# Minibinder variants against 4-hydroxy-tetrahydrodipicolinate reductase

A leucine on a short target helix, approached by two binder helices, marked the centre of this site on 4-hydroxy-tetrahydrodipicolinate reductase from the Parcubacteria group. Nothing was assayed; all structures and effects on binding were computational predictions.

Target sequence: MKKTQVMVNGLPGKMATMVVKALAHDKDQRYEIIPLSFTGPEIIESYTVLLLNNKGVQFDFIKPSDRLERRHEISHKWPGVIMVDFTLPDATNENCDFYCQNGWPFVMGTTGGNRDLLTETIIESAISAVISPNMSIPIVTMMSMIEYAATTFPDALKGFRLCIDESHQAGKKDKSGTAHKIGENLKLLGVDYQGIDSINDIRDTVRQILMGVPKADLGGHAYHNYRLLSPDDTVQLGFLHNVNGRDTYVDGTLKAIDFLAKQVSEDIRGKCFSMIDVLKG

Starting 66-residue binder: NEERNRRLWARLIFLQQQLFFMKQAGRPVDEIRPVADEAEATIVAIRGIDQEEAGLIRAAFAYAMQ

This is the structural model for those sequences.
């Protein structure tokens, strides 16, 4: 069986590093990991060394100023490459354009950017991609249940009030894309979602502990609490989705890679897939 | 044993989340206190609990009852 060629961009970032390690430690050895990574201009290092299967493996960084020079080498050496993008949010549209121009199918788990424009760019291209602001299969499953209700029963929860509390590690400055996406779907159901600024950000240790964040995960978690109340206060709906660490996103990323590799092998072009599409198989 | 501790931790986390819901909803302290008492009893029952973590959790109970 021919190995899937994968280049993980965004090293030495935590998600990119964890994905590389997961690919390397695949029990069936289904992947060929390209020892290169596109990086942002803020990364001053020229390489990193990762311990993969008890061996140090060097990954060379390709800075923005060098990527045009290196694009032909990548396409020549690894013509079947699938790019995996965990770079910075403000690079998403530029990276999408670059992958599409070079015929590189990609999985993008990075949030941010103009999401409609990403979709348009991919649809007009000769490649396909998987793009999702959340790579966790369990979380996407819950999101798909809400999305199904929103599209099938619009206004079914008309007039319900909403409070969203979310917690991430103290240093996270990004907006919660998952909370916003769920809020937008709840709005289609008729819920009074007043936009991303109405989401209550929790960053202090006391409230994070009260929400149930373990001490070990204060540095990396994603906890979300949604409380809905009917206009006459007689119906209360509540749900939460809580994640400790990043392992669930790594697992979902590998499934997205496998899904996209199959689409590429079937010559499926110009498709912008979601993680919901990945779940459907 | 390890399985018993895992079940107690699951219960404790559930009680913490319940306390958070009640606090954010503005429930009276009289309703919060019994839940906090059960959470405390659960902490006491967890053998080998990290004392620093237990202290953080107890501080969160005090916050919930303010």
């Amino acid at each position: 069986m021919k190995k899937t060629q994968v280049m993980v961009n965004g090293l030495p970032g935590k998600m990119a590093t964890m994905v590389v390690k997961a690919l390397a430690h695949d029990k069936d050895q289904r992947y060929e990991i390209i020892p290169l990574s596109f990086t942002g201009p803020e990364i001053i290092e020229s390489y990193t060394v990762l311990l993969l299967n008890n061996k140090g493996v060097q990954f060379d960084f390709i800075k923005p100023s060098d990527r045009l020079e290196r694009r032909h080498e990548i396409s020549h050496k690894w013509p079947g490459v699938i790019m995996v993008d965990f770079t910075l949010p403000d690079a998403t549209n530029e990276n999408c354009d670059f992958y599409c121009q070079n015929g590189w199918p990609f999985v993008m788990g990075t949030t941010g950017g103009n999401r409609d424009l990403l979709t348009e760019t991919i649809i007009e291209s000769a490649i396909s991609a998987v793009i999702s602001p959340n790579m966790s299969i369990p979380i996407v499953t819950m999101m798909s249940m809400i999305e199904y209700a929103a599209t099938t029963f619009p206004d079914a929860l008309k007039g319900f009030r909403l409070c969203i509390d979310e917690s991430h590690q103290a240093g996270k400055k990004d907006k919660s894309g998952t909370a916003h996406k769920i809020g937008e779907n709840l709005k289609l159901l008729g819920v009074d979602y007043q936009g991303i600024d109405s989401i209550n950000d929790i960053r202090d240790t006391v409230r994070q502990i009260l929400m149930g964040v373990p001490k070990a995960d204060l540095g990396g978690h994603a906890y979300h609490n949604y409380r809905l109340l009917s206009p006459d206060d007689t119906v209360q709906l509540g749900f939460l989705h809580n994640v400790n660490g990043r392992d669930t996103y790594v697992d979902g990323t590998l499934k997205a890679i496998d899904f996209l590799a199959k689409q590429v092998s079937e010559d499926i072009r110009g498709k912008c897939f979601s993680m919901i599409d990945v779940l459907k198989g | 044993n390890e399985e018993r501790n895992r079940r107690l931790w699951a219960r404790l986390i559930f009680l913490q989340q319940q306390l958070f819901f009640m606090k954010q909803a503005g429930r009276p302290v009289d309703e919060i206190r019994p839940v906090a008492d059960e959470a405390e009893a659960t902490i006491v029952a967890i053998r080998g609990i990290d004392q620093e973590e237990a202290g953080l959790i107890r501080a969160a109970f005090a916050y919930a009852m303010q």

That leucine, target L210, lay against L19 and F20 of binder helix 1 and A60, Y63 and A64 of binder helix 3. Each design was made from, and compared with, the best sequence so far, termed the parent.

## I13K

Binder I13, in helix 1, had no consistent contact with the target. The model suggested that I13K left affinity higher than before. The lysine lay against target G212 and hydrogen-bonded to its backbone, so a long side chain ending in a donor probably reached a partner unavailable to isoleucine. K13 was carried forward.

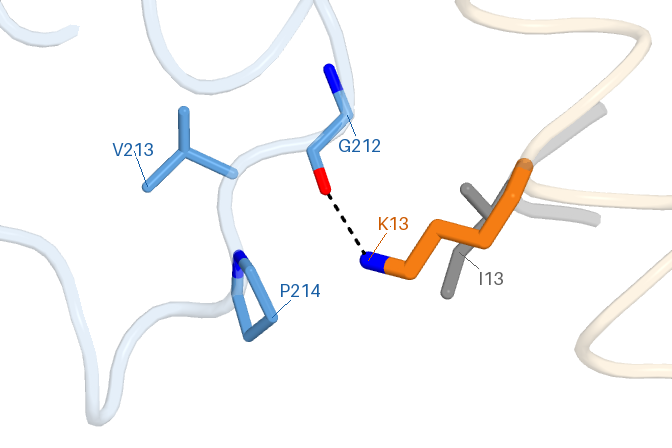
I13K beside target G212, V213 and P214, with the old side chain in gray, the new one in orange and target residues in blue. Each close-up shows one of several predicted models, with close polar atoms joined by dashes; some don't hold up in repeat predictions, and the text doesn't count them.

## Q16Y

Binder Q16, in helix 1, hydrogen-bonded to the backbone of target I209 and rested on G212. When the Q16Y variant was assessed, its predicted binding was far weaker than the parent's. No reliable pose emerged; the rigid ring may have been too large to sit so near the target backbone.

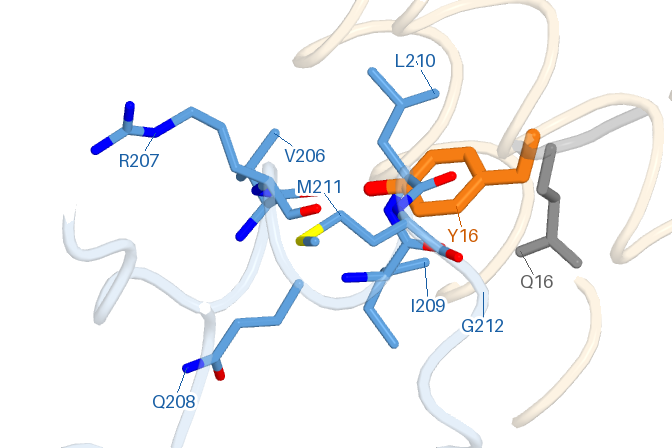
Q16Y laid onto the parent's pose, with target V206 through G212.

## Q16H and F21E

This design replaced both Q16, the partner of the target I209 backbone, and helix 1 residue F21, which in the parent touched target R227. Adding Q16H and F21E was expected to weaken binding greatly. The binder could not be placed with confidence. Loss of the glutamine hydrogen bond was a plausible cause, but neither mutation was tested alone.

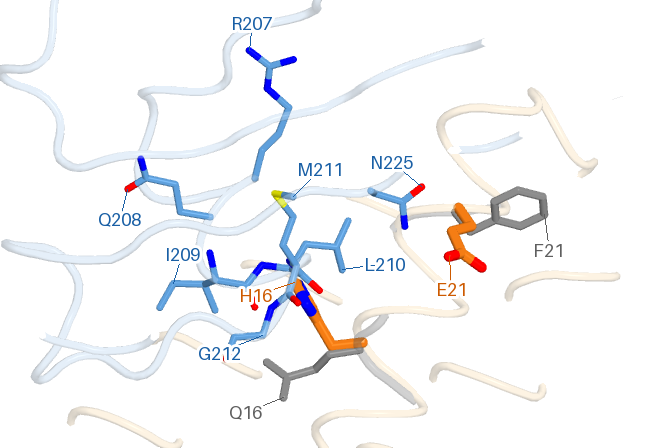
Q16H and F21E laid onto the parent's pose, with target R207 through G212 and N225.

## F20L

Binder F20 sat among target D165, I202, L210 and M211. With F20L made, the binder was predicted to bind much worse. Its position became uncertain, possibly because leucine could not fill the space occupied by the ring.

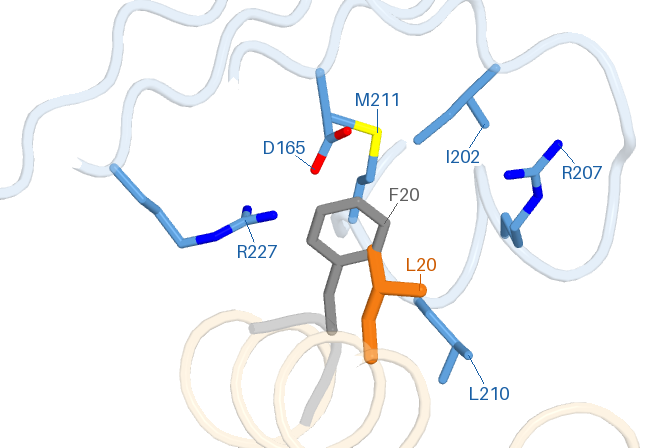
F20L among target D165, I202, L210 and M211.

## F21I

Binder F21, whose ring leaned on target R227, was changed to isoleucine. Modelling indicated that F21I raised affinity. I21 also packed against R227, so the contacts did not explain the gain. The mutation joined K13 in the parent.

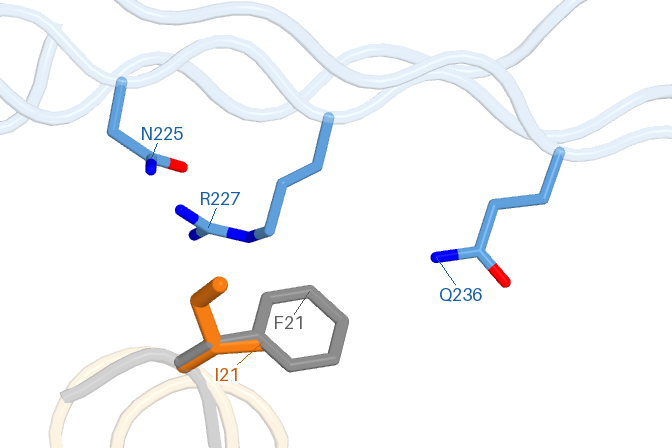
F21I near target N225, R227 and Q236.

## F20M

In this parent, binder F20 touched target N225 as well as D165, I202, L210 and M211. Computed binding of the F20M variant fell far below the parent's. No dependable complex was obtained, suggesting that a flexible hydrophobic chain was a poor substitute for a flat ring.

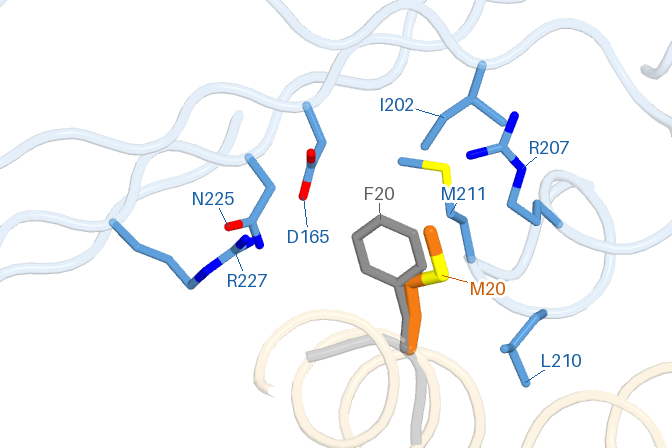
F20M among target D165, I202, L210, M211 and N225.

## F20D

F20D put a carboxylate where the same ring had met target D165 and its nonpolar neighbours. This mutation was expected to make binding much weaker. The pose was unresolved. Charge burial and repulsion from D165 may have contributed, although loss of the ring was what all three replacements shared.

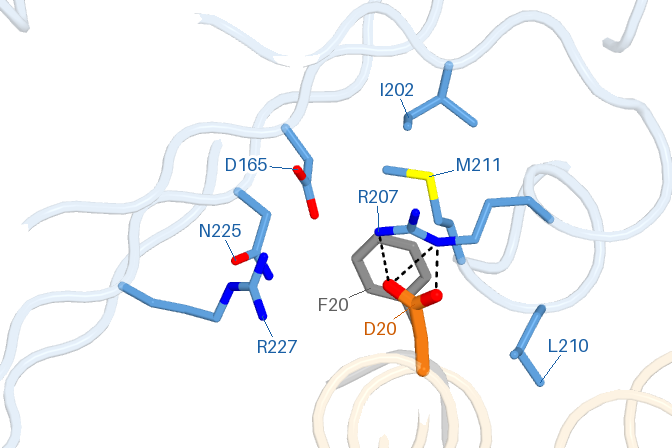
F20D with target D165, I202, L210, M211 and N225.

## Y63F

Binder Y63, in helix 3, lay across target V206, R207 and L210. Once Y63F removed its hydroxyl, the binder was predicted to bind worse. Phenylalanine kept the same neighbours, leaving the loss unexplained by contacts; the hydroxyl may have suited a partly solvated position.

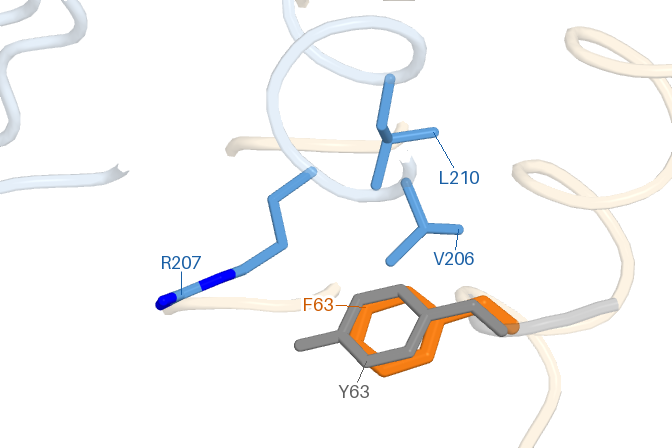
Y63F against target V206, R207 and L210.

## L19W

Binder L19 packed against target L210. According to the model, L19W left affinity far lower than before. No trustworthy pose remained, and the bulky indole probably lacked room beside L210.

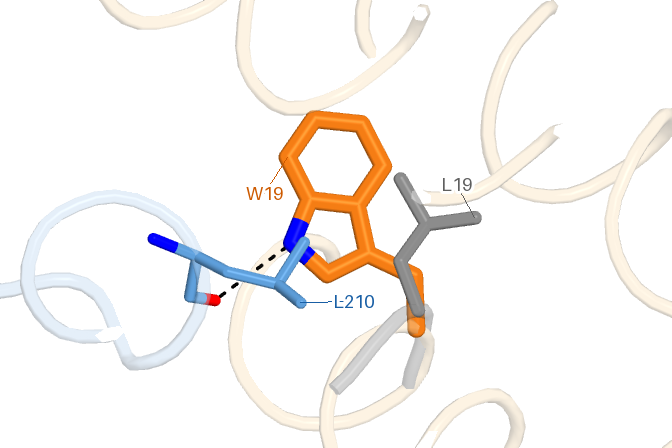
L19W beside target L210.

## Q24D and E53Q

Binder Q24, in helix 1, hydrogen-bonded to target D165, while binder E53, in helix 3, lay against target K215 and bonded to its backbone. For the variant carrying Q24D and E53Q, modelled binding was much weaker than the parent's. Its placement was uncertain. D24 could have repelled D165, and Q53 could have lessened attraction to K215, but the two effects were not separated.

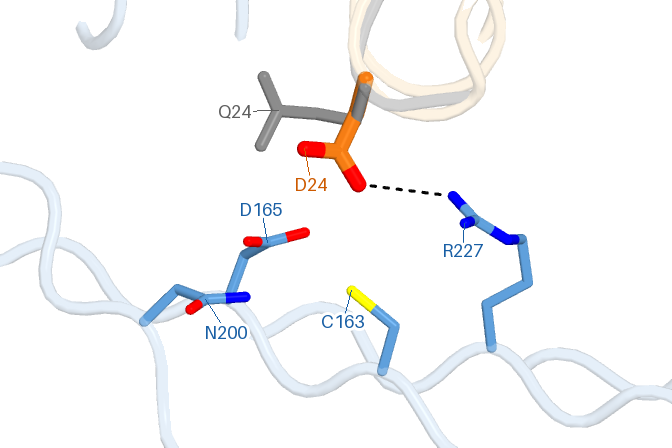
Q24D near target C163, D165, N200 and R227.

## Q16D

Q16D shortened and charged the binder side chain that contacted target I209 and G212. Introducing it was expected to loosen binding greatly, and no convincing pose was found. Aspartate normally cannot donate a side-chain hydrogen bond. Together with the tyrosine and histidine designs, this suggested a need for glutamine's particular reach and donor geometry.

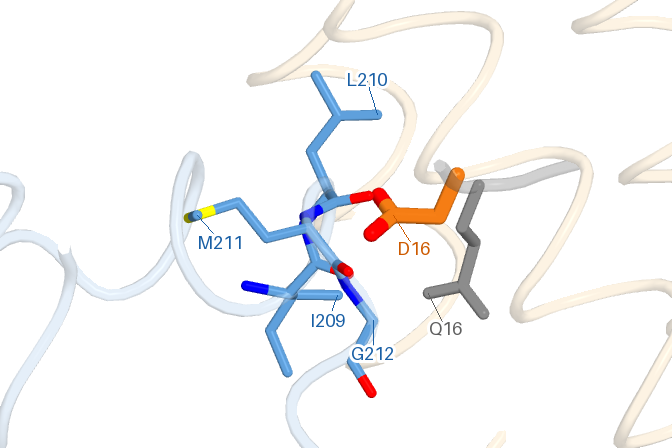
Q16D laid onto the parent's pose, with target I209 through G212.

## L19A and A25E

In binder helix 1, L19 touched target L210, whereas A25 had no lasting target contact. With L19A and A25E both made, the binder was predicted to bind better. A19 only grazed L210, E25 brushed target R227 and Q236, and binder K13 gained packing and a hydrogen bond with target Y223. Relief of crowding or attraction to R227 might have let the helix settle differently, but neither mutation could be credited alone. Both were carried forward.

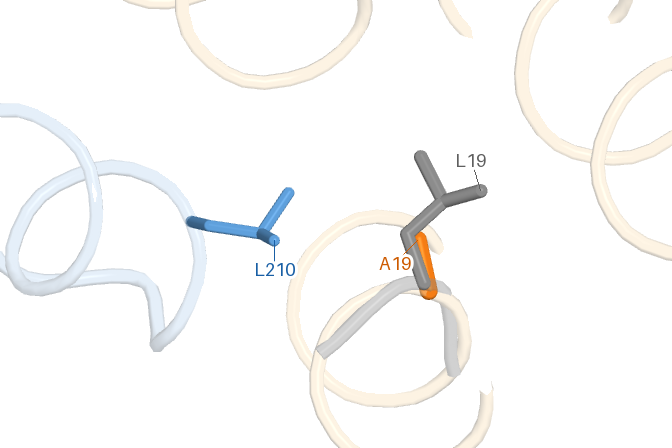
L19A beside target L210.

## A64M

Binder A64, near the end of helix 3, rested on target L210. The model put affinity much lower after A64M. Methionine still touched L210, and binder Q16 now did too, but K13 lost its interactions with target Y223, and Y63 lost contact with target R207. The longer side chain seemed to have shifted the binder.

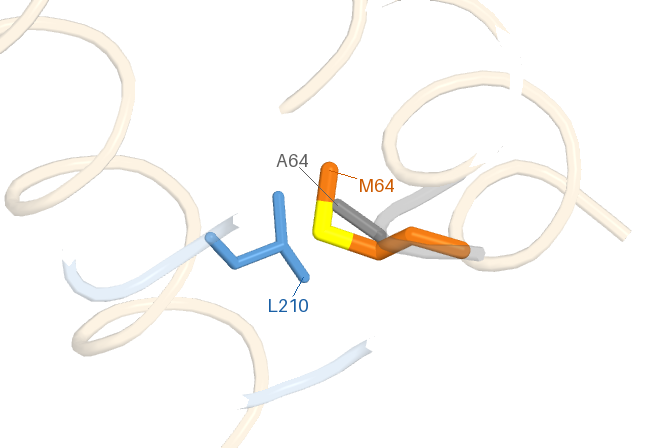
A64M beside target L210.

## A64V

A64V enlarged the same alanine, next to target L210, more modestly. This variant's predicted binding was weaker than the parent's. Valine retained the L210 contact. As with methionine, added bulk was a likely cause, perhaps compounded here by valine's lower helix propensity.

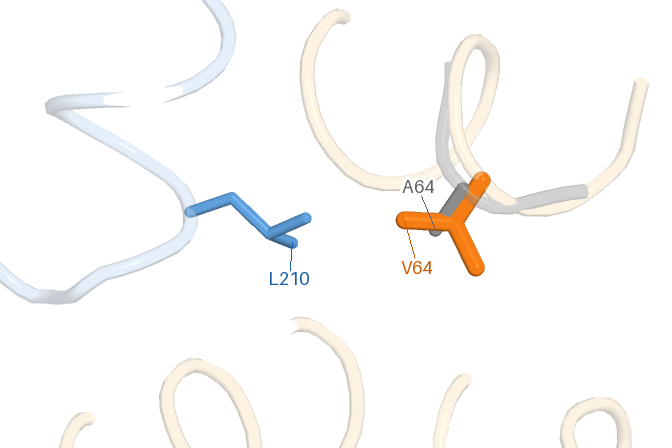
A64V beside target L210.

## I13K, L19A, F21I and A25E combined

The best design carried these four mutations and was predicted to bind far better than the starting binder, with a confidently modelled interface.

Its sequence: NEERNRRLWARLKFLQQQAFIMKQEGRPVDEIRPVADEAEATIVAIRGIDQEEAGLIRAAFAYAMQ

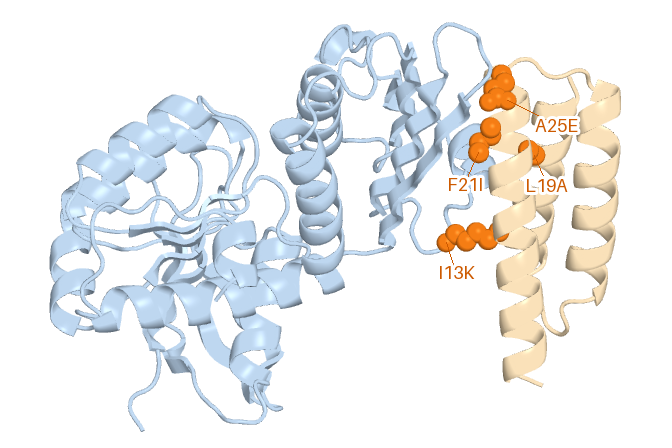
The whole final complex, with the target in pale blue, the binder in pale orange and side chains differing from the start as orange spheres.

Overall, the predictions favored a close-fitting nonpolar surface around target I209 and L210, bordered by polar contacts. On binder helix 1, they favored phenylalanine at 20 against target I202, L210 and M211, glutamine at 16 for the I209 backbone, and lysine at 13 to reach G212 and Y223. Isoleucine was preferred to phenylalanine at 21, and A19 with E25 was favored as a pair. Binder Q24 supplied a neutral hydrogen-bond partner for target D165.

On helix 3, the predictions favored tyrosine at 63 and a small alanine at 64. Binder L56, I57 and A60 covered target I209, and the acidic E52 and E53, with loop residue D50, engaged target K215, although none of these was varied alone. The changes to avoid, by these predictions, were removing the ring at 20 or the hydroxyl at 63, replacing Q16, combining Q24D with E53Q, and adding bulk at 19 or 64 beside target L210.